Researcher: A lone tryptophan sits among the strands of our site on small ribosomal subunit protein bS6, from Eubacteriales. The target sequence is: MAKMVNYESIFVVNPQLEDEKIKEIIEKMKSLVESNAQLEKIEEWGKKKLAYEIAKQKEGYYVLMQFTAEPNFPAELERVYKITEGVIRYLIVKRDEKE

The starting nanobody, numbered sequentially rather than by an antibody scheme, is: QVQLVESGGGLVQAGGSLRLSCAASGLVDGILFMAWFRRAPGKEREFVAAINPKGGSTYYADSVKGRFTISRDHAKNTVSLQMNSLRPEDTAVYYCAAMIEVQASSLNSPDSYGYWGQGTRVTVSA

Folding the sequences together gives this model.
């Protein structure tokens, strides 16, 4: 029996896309996690301009997901992030077990 | 523009406790994670703990789990590290760090953090 692991992922969507396209991308990732894992939280942080003026002069639409999954799921999520046009950055990390 | 200022370091006997604080100022809305790293004499920086300041998720190095607690004060943009059951091997300079942009995939790597405080010294005597 595979052990379930707690994960957190942040992905960044190109903010120049139309709002409807941004929503489609978010729903795609939400549905992928719901189908393969236990989605615990999804939180839209929205457009962040401040980091771009300091580092690279870019902005992004930031989305957080927290989920519990078998250890092989993060690789699939990463694959989908990489091939989804409009996802410009992402991070997937293992969370410490809560109680 | 993100500035990080640590405080709370000092001398404590083994078994004792200290609470470190890190105050963030400047363009803080873009912070994705805040973390504590530590550097013992003659060693490289070592990951201690991290927190997602918006969602509150916490992450710990195995060596500190159960003894250290990272927390946030949402109102003051302050992250704290409560260090209990201190041991001499916890002696180090403790650094606060902030990740603003997703450039690396590891919370444990100093390279993932673009902003750093000056450090606060913690000495744990036997």
């Amino acid at each position: 029996m595979a052990k379930m692991v707690n994960y957190e992922s942040i992905f960044v969507v190109n903010p120049q896309l139309e709002d409807e396209k941004i929503k489609e991308i978010i729903e795609k990732m939400k549905s992928l996690v719901e189908s393969n894992a236990q989605l615990e939280k999804i939180e839209e942080w929205g457009k962040k301009k401040l980091a771009y003026e300091i580092a690279k002069q870019k902005e992004g639409y930031y989305v957080l997901m927290q989920f519990t999954a078998e250890p092989n799921f993060p690789a699939e999520l990463e694959r989908v992030y990489k091939i989804t046009e409009g996802v410009i950055r992402y991070l997937i990390v293992k969370r410490d077990e809560k109680e | 523009q993100v500035q990080l200022v640590e405080s709370g370091g000092g001398l404590v006997q083994a078994g004792g406790s200290l609470r470190l604080s890190c105050a963030a100022s400047g363009l803080v809305d873009g912070i994705l994670f805040m973390a504590w790293f530590r550097r013992a004499p003659g060693k490289e920086r070592e990951f201690v703990a991290a927190i997602n300041p918006k969602g509150g998720s916490t992450y710990y190095a195995d060596s500190v789990k159960g003894r250290f607690t990272i927390s946030r004060d949402h109102a003051k943009n302050t992250v704290s590290l409560q260090m209990n059951s201190l041991r001499p091997e916890d002696t180090a300079v403790y650094y606060c760090a902030a990740m603003i942009e997703v450039q690396a995939s590891s919370l444990n790597s100093p390279d993932s953090y673009g902003y750093w405080g000056q450090g606060t010294r913690v000495t744990v005597s036997a």

Modeller: All structures and binding outcomes here are computed, not measured.

Researcher: Do the binder mutations T58->I and S105->P strengthen or weaken the complex?

Modeller: They strengthen it greatly in the prediction, giving the running best. The starting nanobody has no reliable placement. Now I58 in CDR2 pairs its backbone with target D96 and E97 and rests against E97 and E99, while P105 in CDR3 grazes target Y90, L91 and I92. Isoleucine may favor strand pairing and proline may stiffen its loop, but neither is tested alone.

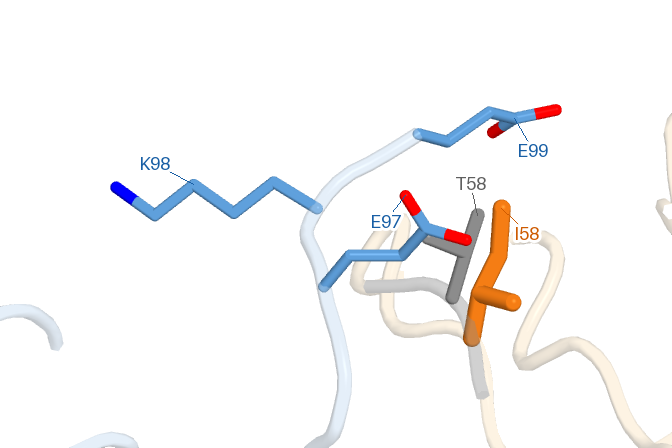
T58->I near target E97, K98 and E99, with the old side chain gray, the new orange and target residues blue. In every panel, a dashed line is a polar contact in that particular model; the text follows the consensus of the predictions, so the two can differ.

Researcher: Does K54->Y outperform the running best?

Modeller: No, it is predicted to underperform badly. K54 in CDR2 lies against that tryptophan, target W45; with tyrosine, no convincing pose emerges. Lysine's flexible chain may fit the ring better.

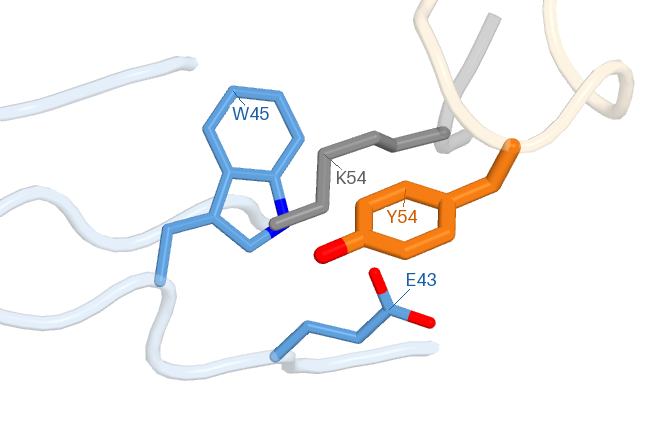
K54->Y beside target E43 and W45.

Researcher: Does V102->D leave affinity intact?

Modeller: No, predicted affinity drops sharply. V102 in CDR3 nestles among target V12, R89, Y90 and L91, with a backbone hydrogen bond to R89. Aspartate leaves no dependable pose, probably because burying charge in this greasy patch is costly.

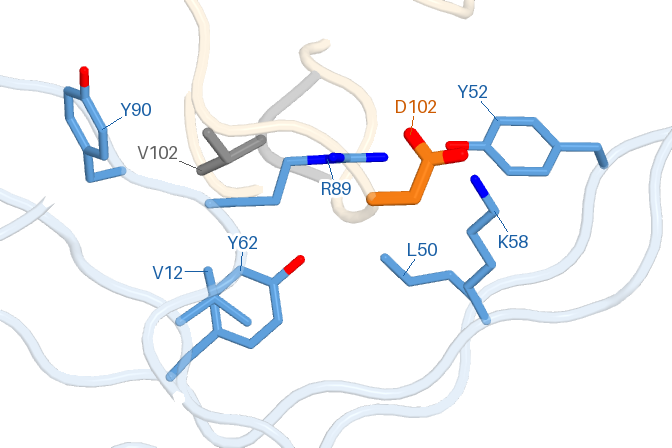
V102->D overlaid on the earlier pose, near target V12, R89 and Y90.

Researcher: Is the variant with G56->Y, S57->K, I100->E and A104->W better, worse or the same?

Modeller: Far worse, as modelled, with uncertain placement. In CDR2, G56 pairs with the target E99 backbone and S57 hydrogen-bonds to target E8 and Q66; in CDR3, I100 and A104 only brush the target. Bulkier residues may crowd CDR2, though no mutation is isolated.

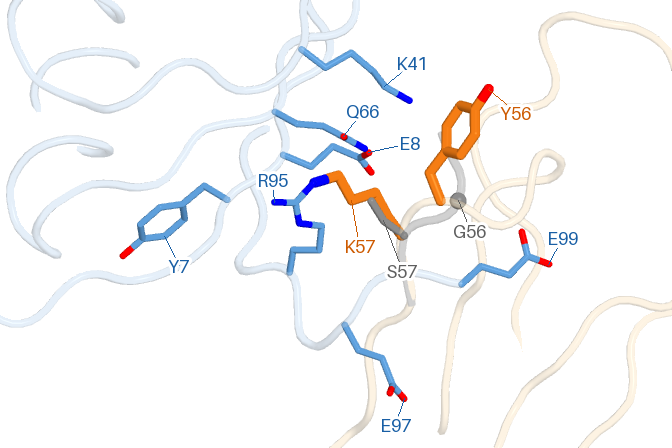
S57->K and G56->Y overlaid on the earlier pose, near target E8, Q66 and E99.

Researcher: Does N52->V leave binding unchanged?

Modeller: No, predicted binding goes down. N52 in CDR2 hydrogen-bonds to target E8, which valine's nonpolar side chain cannot do. The backbone bond from binder G55 to target Q66 also disappears.

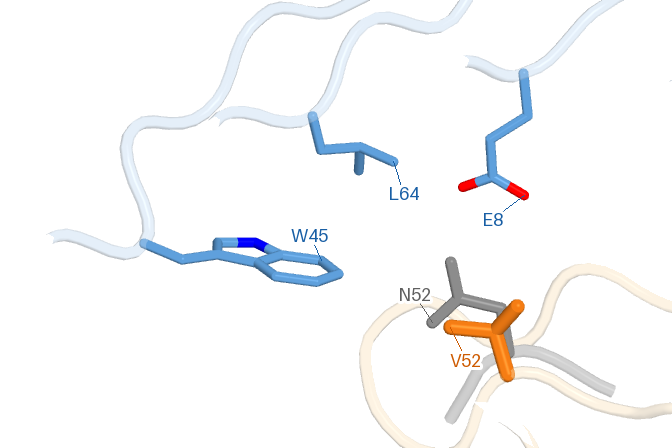
N52->V beside target E8, W45 and L64.

Researcher: Should G30->E with F33->L bind worse than the running best?

Modeller: Yes, it is expected to bind much worse, without a settled pose. In CDR1, G30 makes a backbone hydrogen bond to target K48, and F33 covers target I10 and L91. Losing either glycine's flexibility or the broad ring could be responsible.

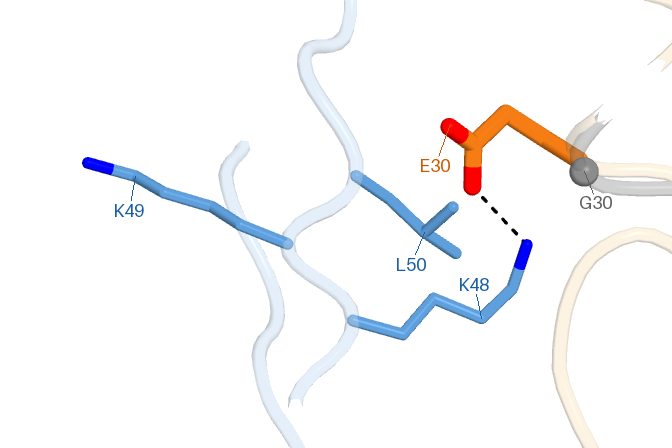
G30->E near target K48, K49 and L50.

Researcher: Do K54->F and V102->Q strengthen or weaken the complex?

Modeller: They weaken the modelled complex, and the nanobody sits differently. F54 reaches target I10 and Y62 as well as W45, but Q102 only skims target E78 and Y90. The ring's extra contacts apparently cannot offset losing valine's hydrophobic seat.

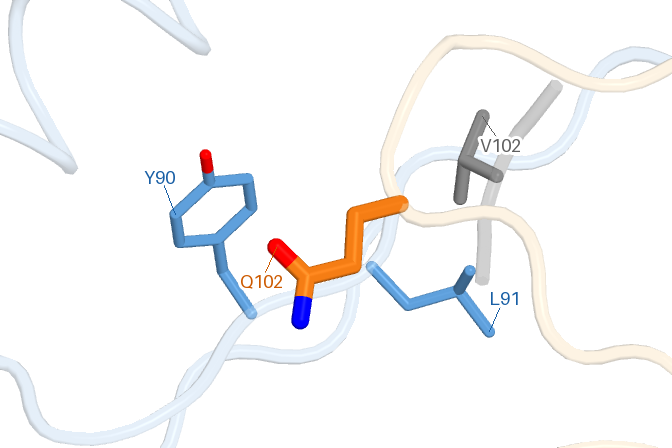
V102->Q near target Y90 and L91, with the old binder overlaid on the new pose.

Researcher: Is it fair to say E101->G outperforms the running best?

Modeller: No, predicted performance is on par, so it is not kept. E101 in CDR3 leans on target L50, whereas glycine scarcely reaches L50 and Y62. Glutamate seems to contribute little.

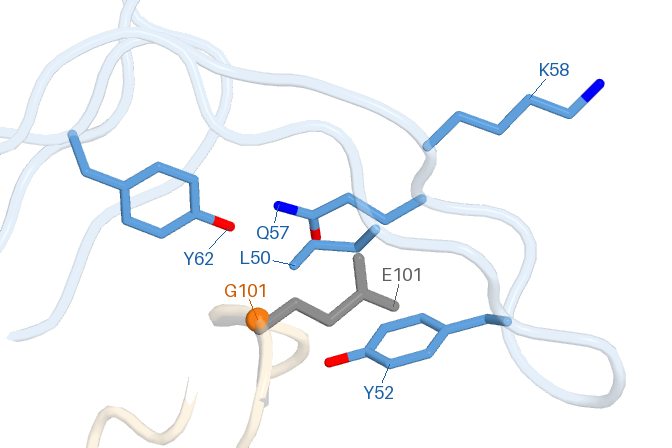
E101->G near target L50, Y52 and Y62.

Researcher: Does E101->R leave affinity intact?

Modeller: Yes, computed affinity holds, and E101 stays. Arginine keeps the contact with target L50 but approaches the likewise positive R89, while binder R72 loses its packing against target E99. Charge at 101 appears to matter little.

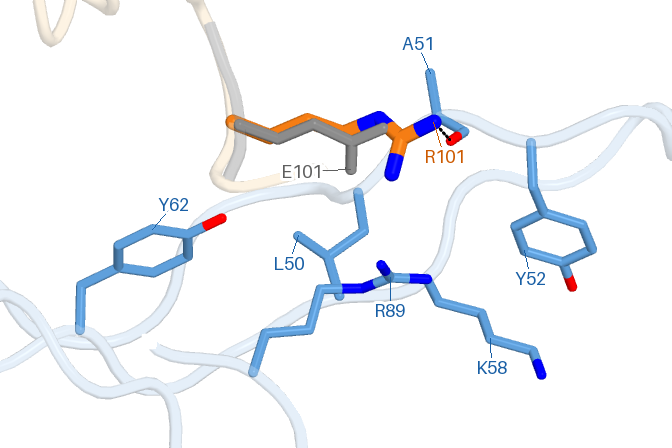
E101->R near target L50 and R89.

Researcher: Is F33->S with S57->F better, worse or the same?

Modeller: Much worse by prediction, with no trustworthy pose. It removes both the ring covering target I10 and L91 and the hydroxyl beside target E8 and Q66. Either polarity mismatch might suffice.

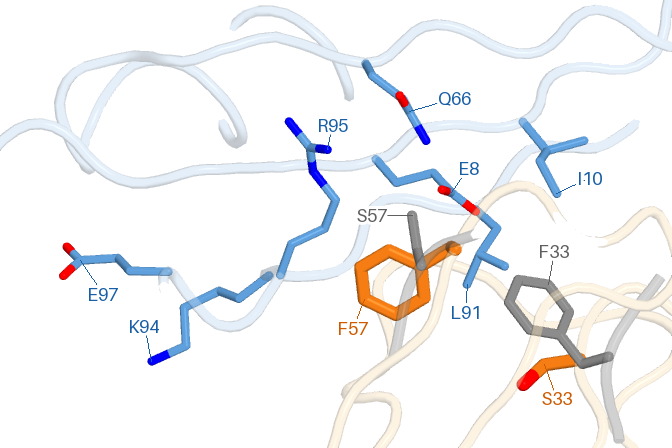
S57->F and F33->S near target E8, I10, Q66 and L91.

Researcher: Do I100->T and P105->L leave binding unchanged?

Modeller: No, predicted binding falls steeply and placement becomes uncertain. I100 only grazes target K48 and L50, and P105 is similarly peripheral, so contacts do not explain this round.

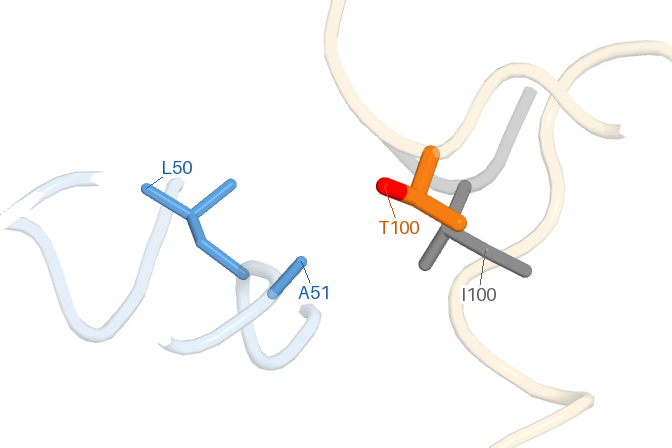
I100->T beside target L50 and A51.

Researcher: Should we expect N52->F with K54->S to bind worse?

Modeller: Yes, the prediction is worse. F52 trades the hydrogen bond to target E8 for packing against E8, W45 and L64, while S54 lets go of W45. Binder G55 and S57 also lose their bonds to target Q66. Added bulk seems a poor substitute for this polar network.

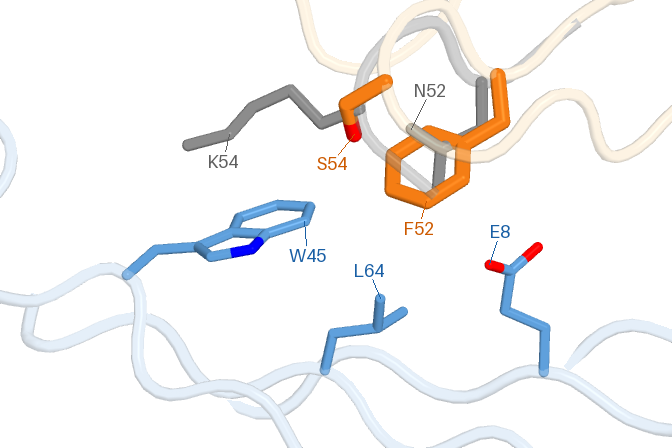
N52->F and K54->S near target E8, W45 and L64.

Researcher: Does E101->P strengthen or weaken the complex?

Modeller: It weakens the predicted complex. Proline contacts target Y62 as well as L50, and some packing appears elsewhere, but binder F33 leaves target I10, and binder G55 and Y59 lose hydrogen bonds to target Q66 and E8. Since glycine and arginine are tolerated, backbone constraint is a plausible cause.

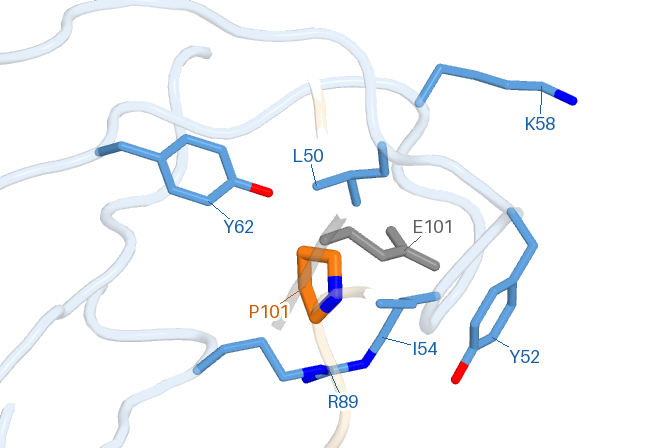
E101->P near target L50, Y52 and Y62.

Researcher: Does V102->L outperform the running best?

Modeller: Yes, it is predicted to, and it takes over. Leucine retains valine's contacts, adds target I10 and gains a backbone hydrogen bond to target Y62, although binder L107 leaves target V93. The longer hydrophobic side chain probably fills the patch better.

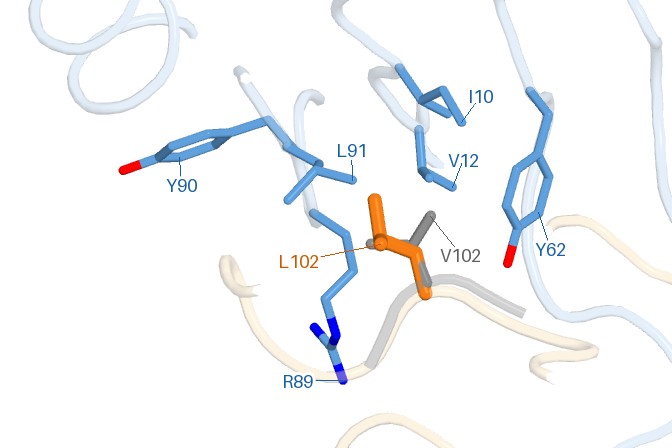
V102->L among target I10, V12, Y62 and L91.

Researcher: Do G30->S, G55->V, I100->V and E101->F leave affinity intact?

Modeller: Predicted affinity actually increases, and all four carry forward. F101 moves from target L50 to Y52 and K58, and V55 meets target L64. S30 loses the bond to target K48, V100 gives up target L50 and merely brushes Y62, and CDR2's bonds to target Q66 vanish. New hydrophobic packing may outweigh those losses, but the credit cannot be divided.

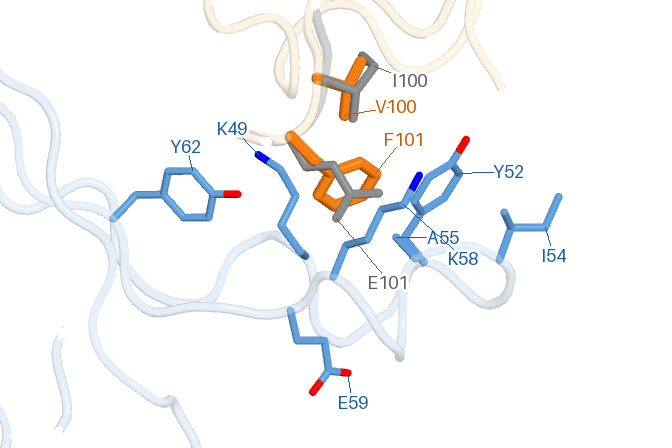
E101->F and I100->V near target Y52, K58 and Y62.

Researcher: Is the variant with V55->A, G56->R, I58->T and P105->T better, worse or the same?

Modeller: Worse, as computed. A55 still meets target L64, and T105 remains peripheral. However, R56 loses backbone pairing with target E99, and T58 keeps only the bond to target D96. A looser hold on the target's tail is a likely explanation, with no single mutation implicated.

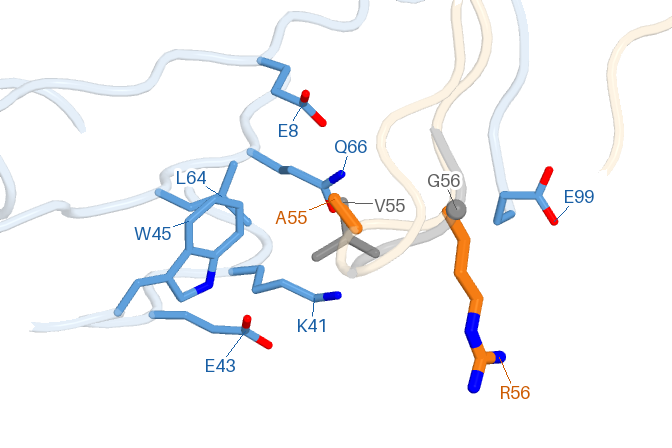
V55->A and G56->R near target L64, Q66 and E99.

Researcher: Which design is best overall?

Modeller: The one carrying G30->S, G55->V, T58->I, I100->V, E101->F, V102->L and S105->P. It is predicted to bind far better than the start, with moderate confidence in its interface. Its sequence is: QVQLVESGGGLVQAGGSLRLSCAASGLVDSILFMAWFRRAPGKEREFVAAINPKVGSIYYADSVKGRFTISRDHAKNTVSLQMNSLRPEDTAVYYCAAMVFLQAPSLNSPDSYGYWGQGTRVTVSA

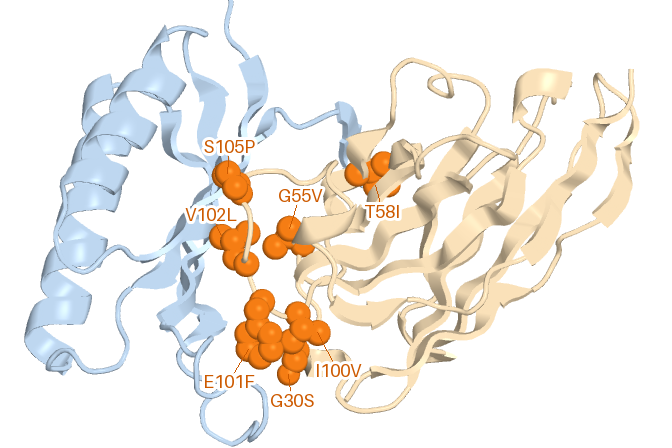
The final complex, with the target pale blue, the binder pale orange and side chains that differ from the start as orange spheres.

Researcher: What does this target want from a binder?

Modeller: The predictions favor hydrophobic cover for its strands: leucine at binder 102 against target I10, V12 and R89 through L91, with binder F33 alongside. They favor small polar side chains at binder 52 and 57, joining binder Y59 in hydrogen bonding to target E8, and lysine at 54 against target W45. Binder G56 and I58 pair backbones with the target's tail, where binder K65 forms a salt bridge to target D96. Binder V55, F101 and P105 are supported only in combination with other mutations.

The predictions argue against charged or polar residues at binder 102, nonpolar ones at 52, tyrosine at 54 and proline at 101. Less certainly, because those mutations come in groups, they discourage shrinking 33 or enlarging 56 and 57.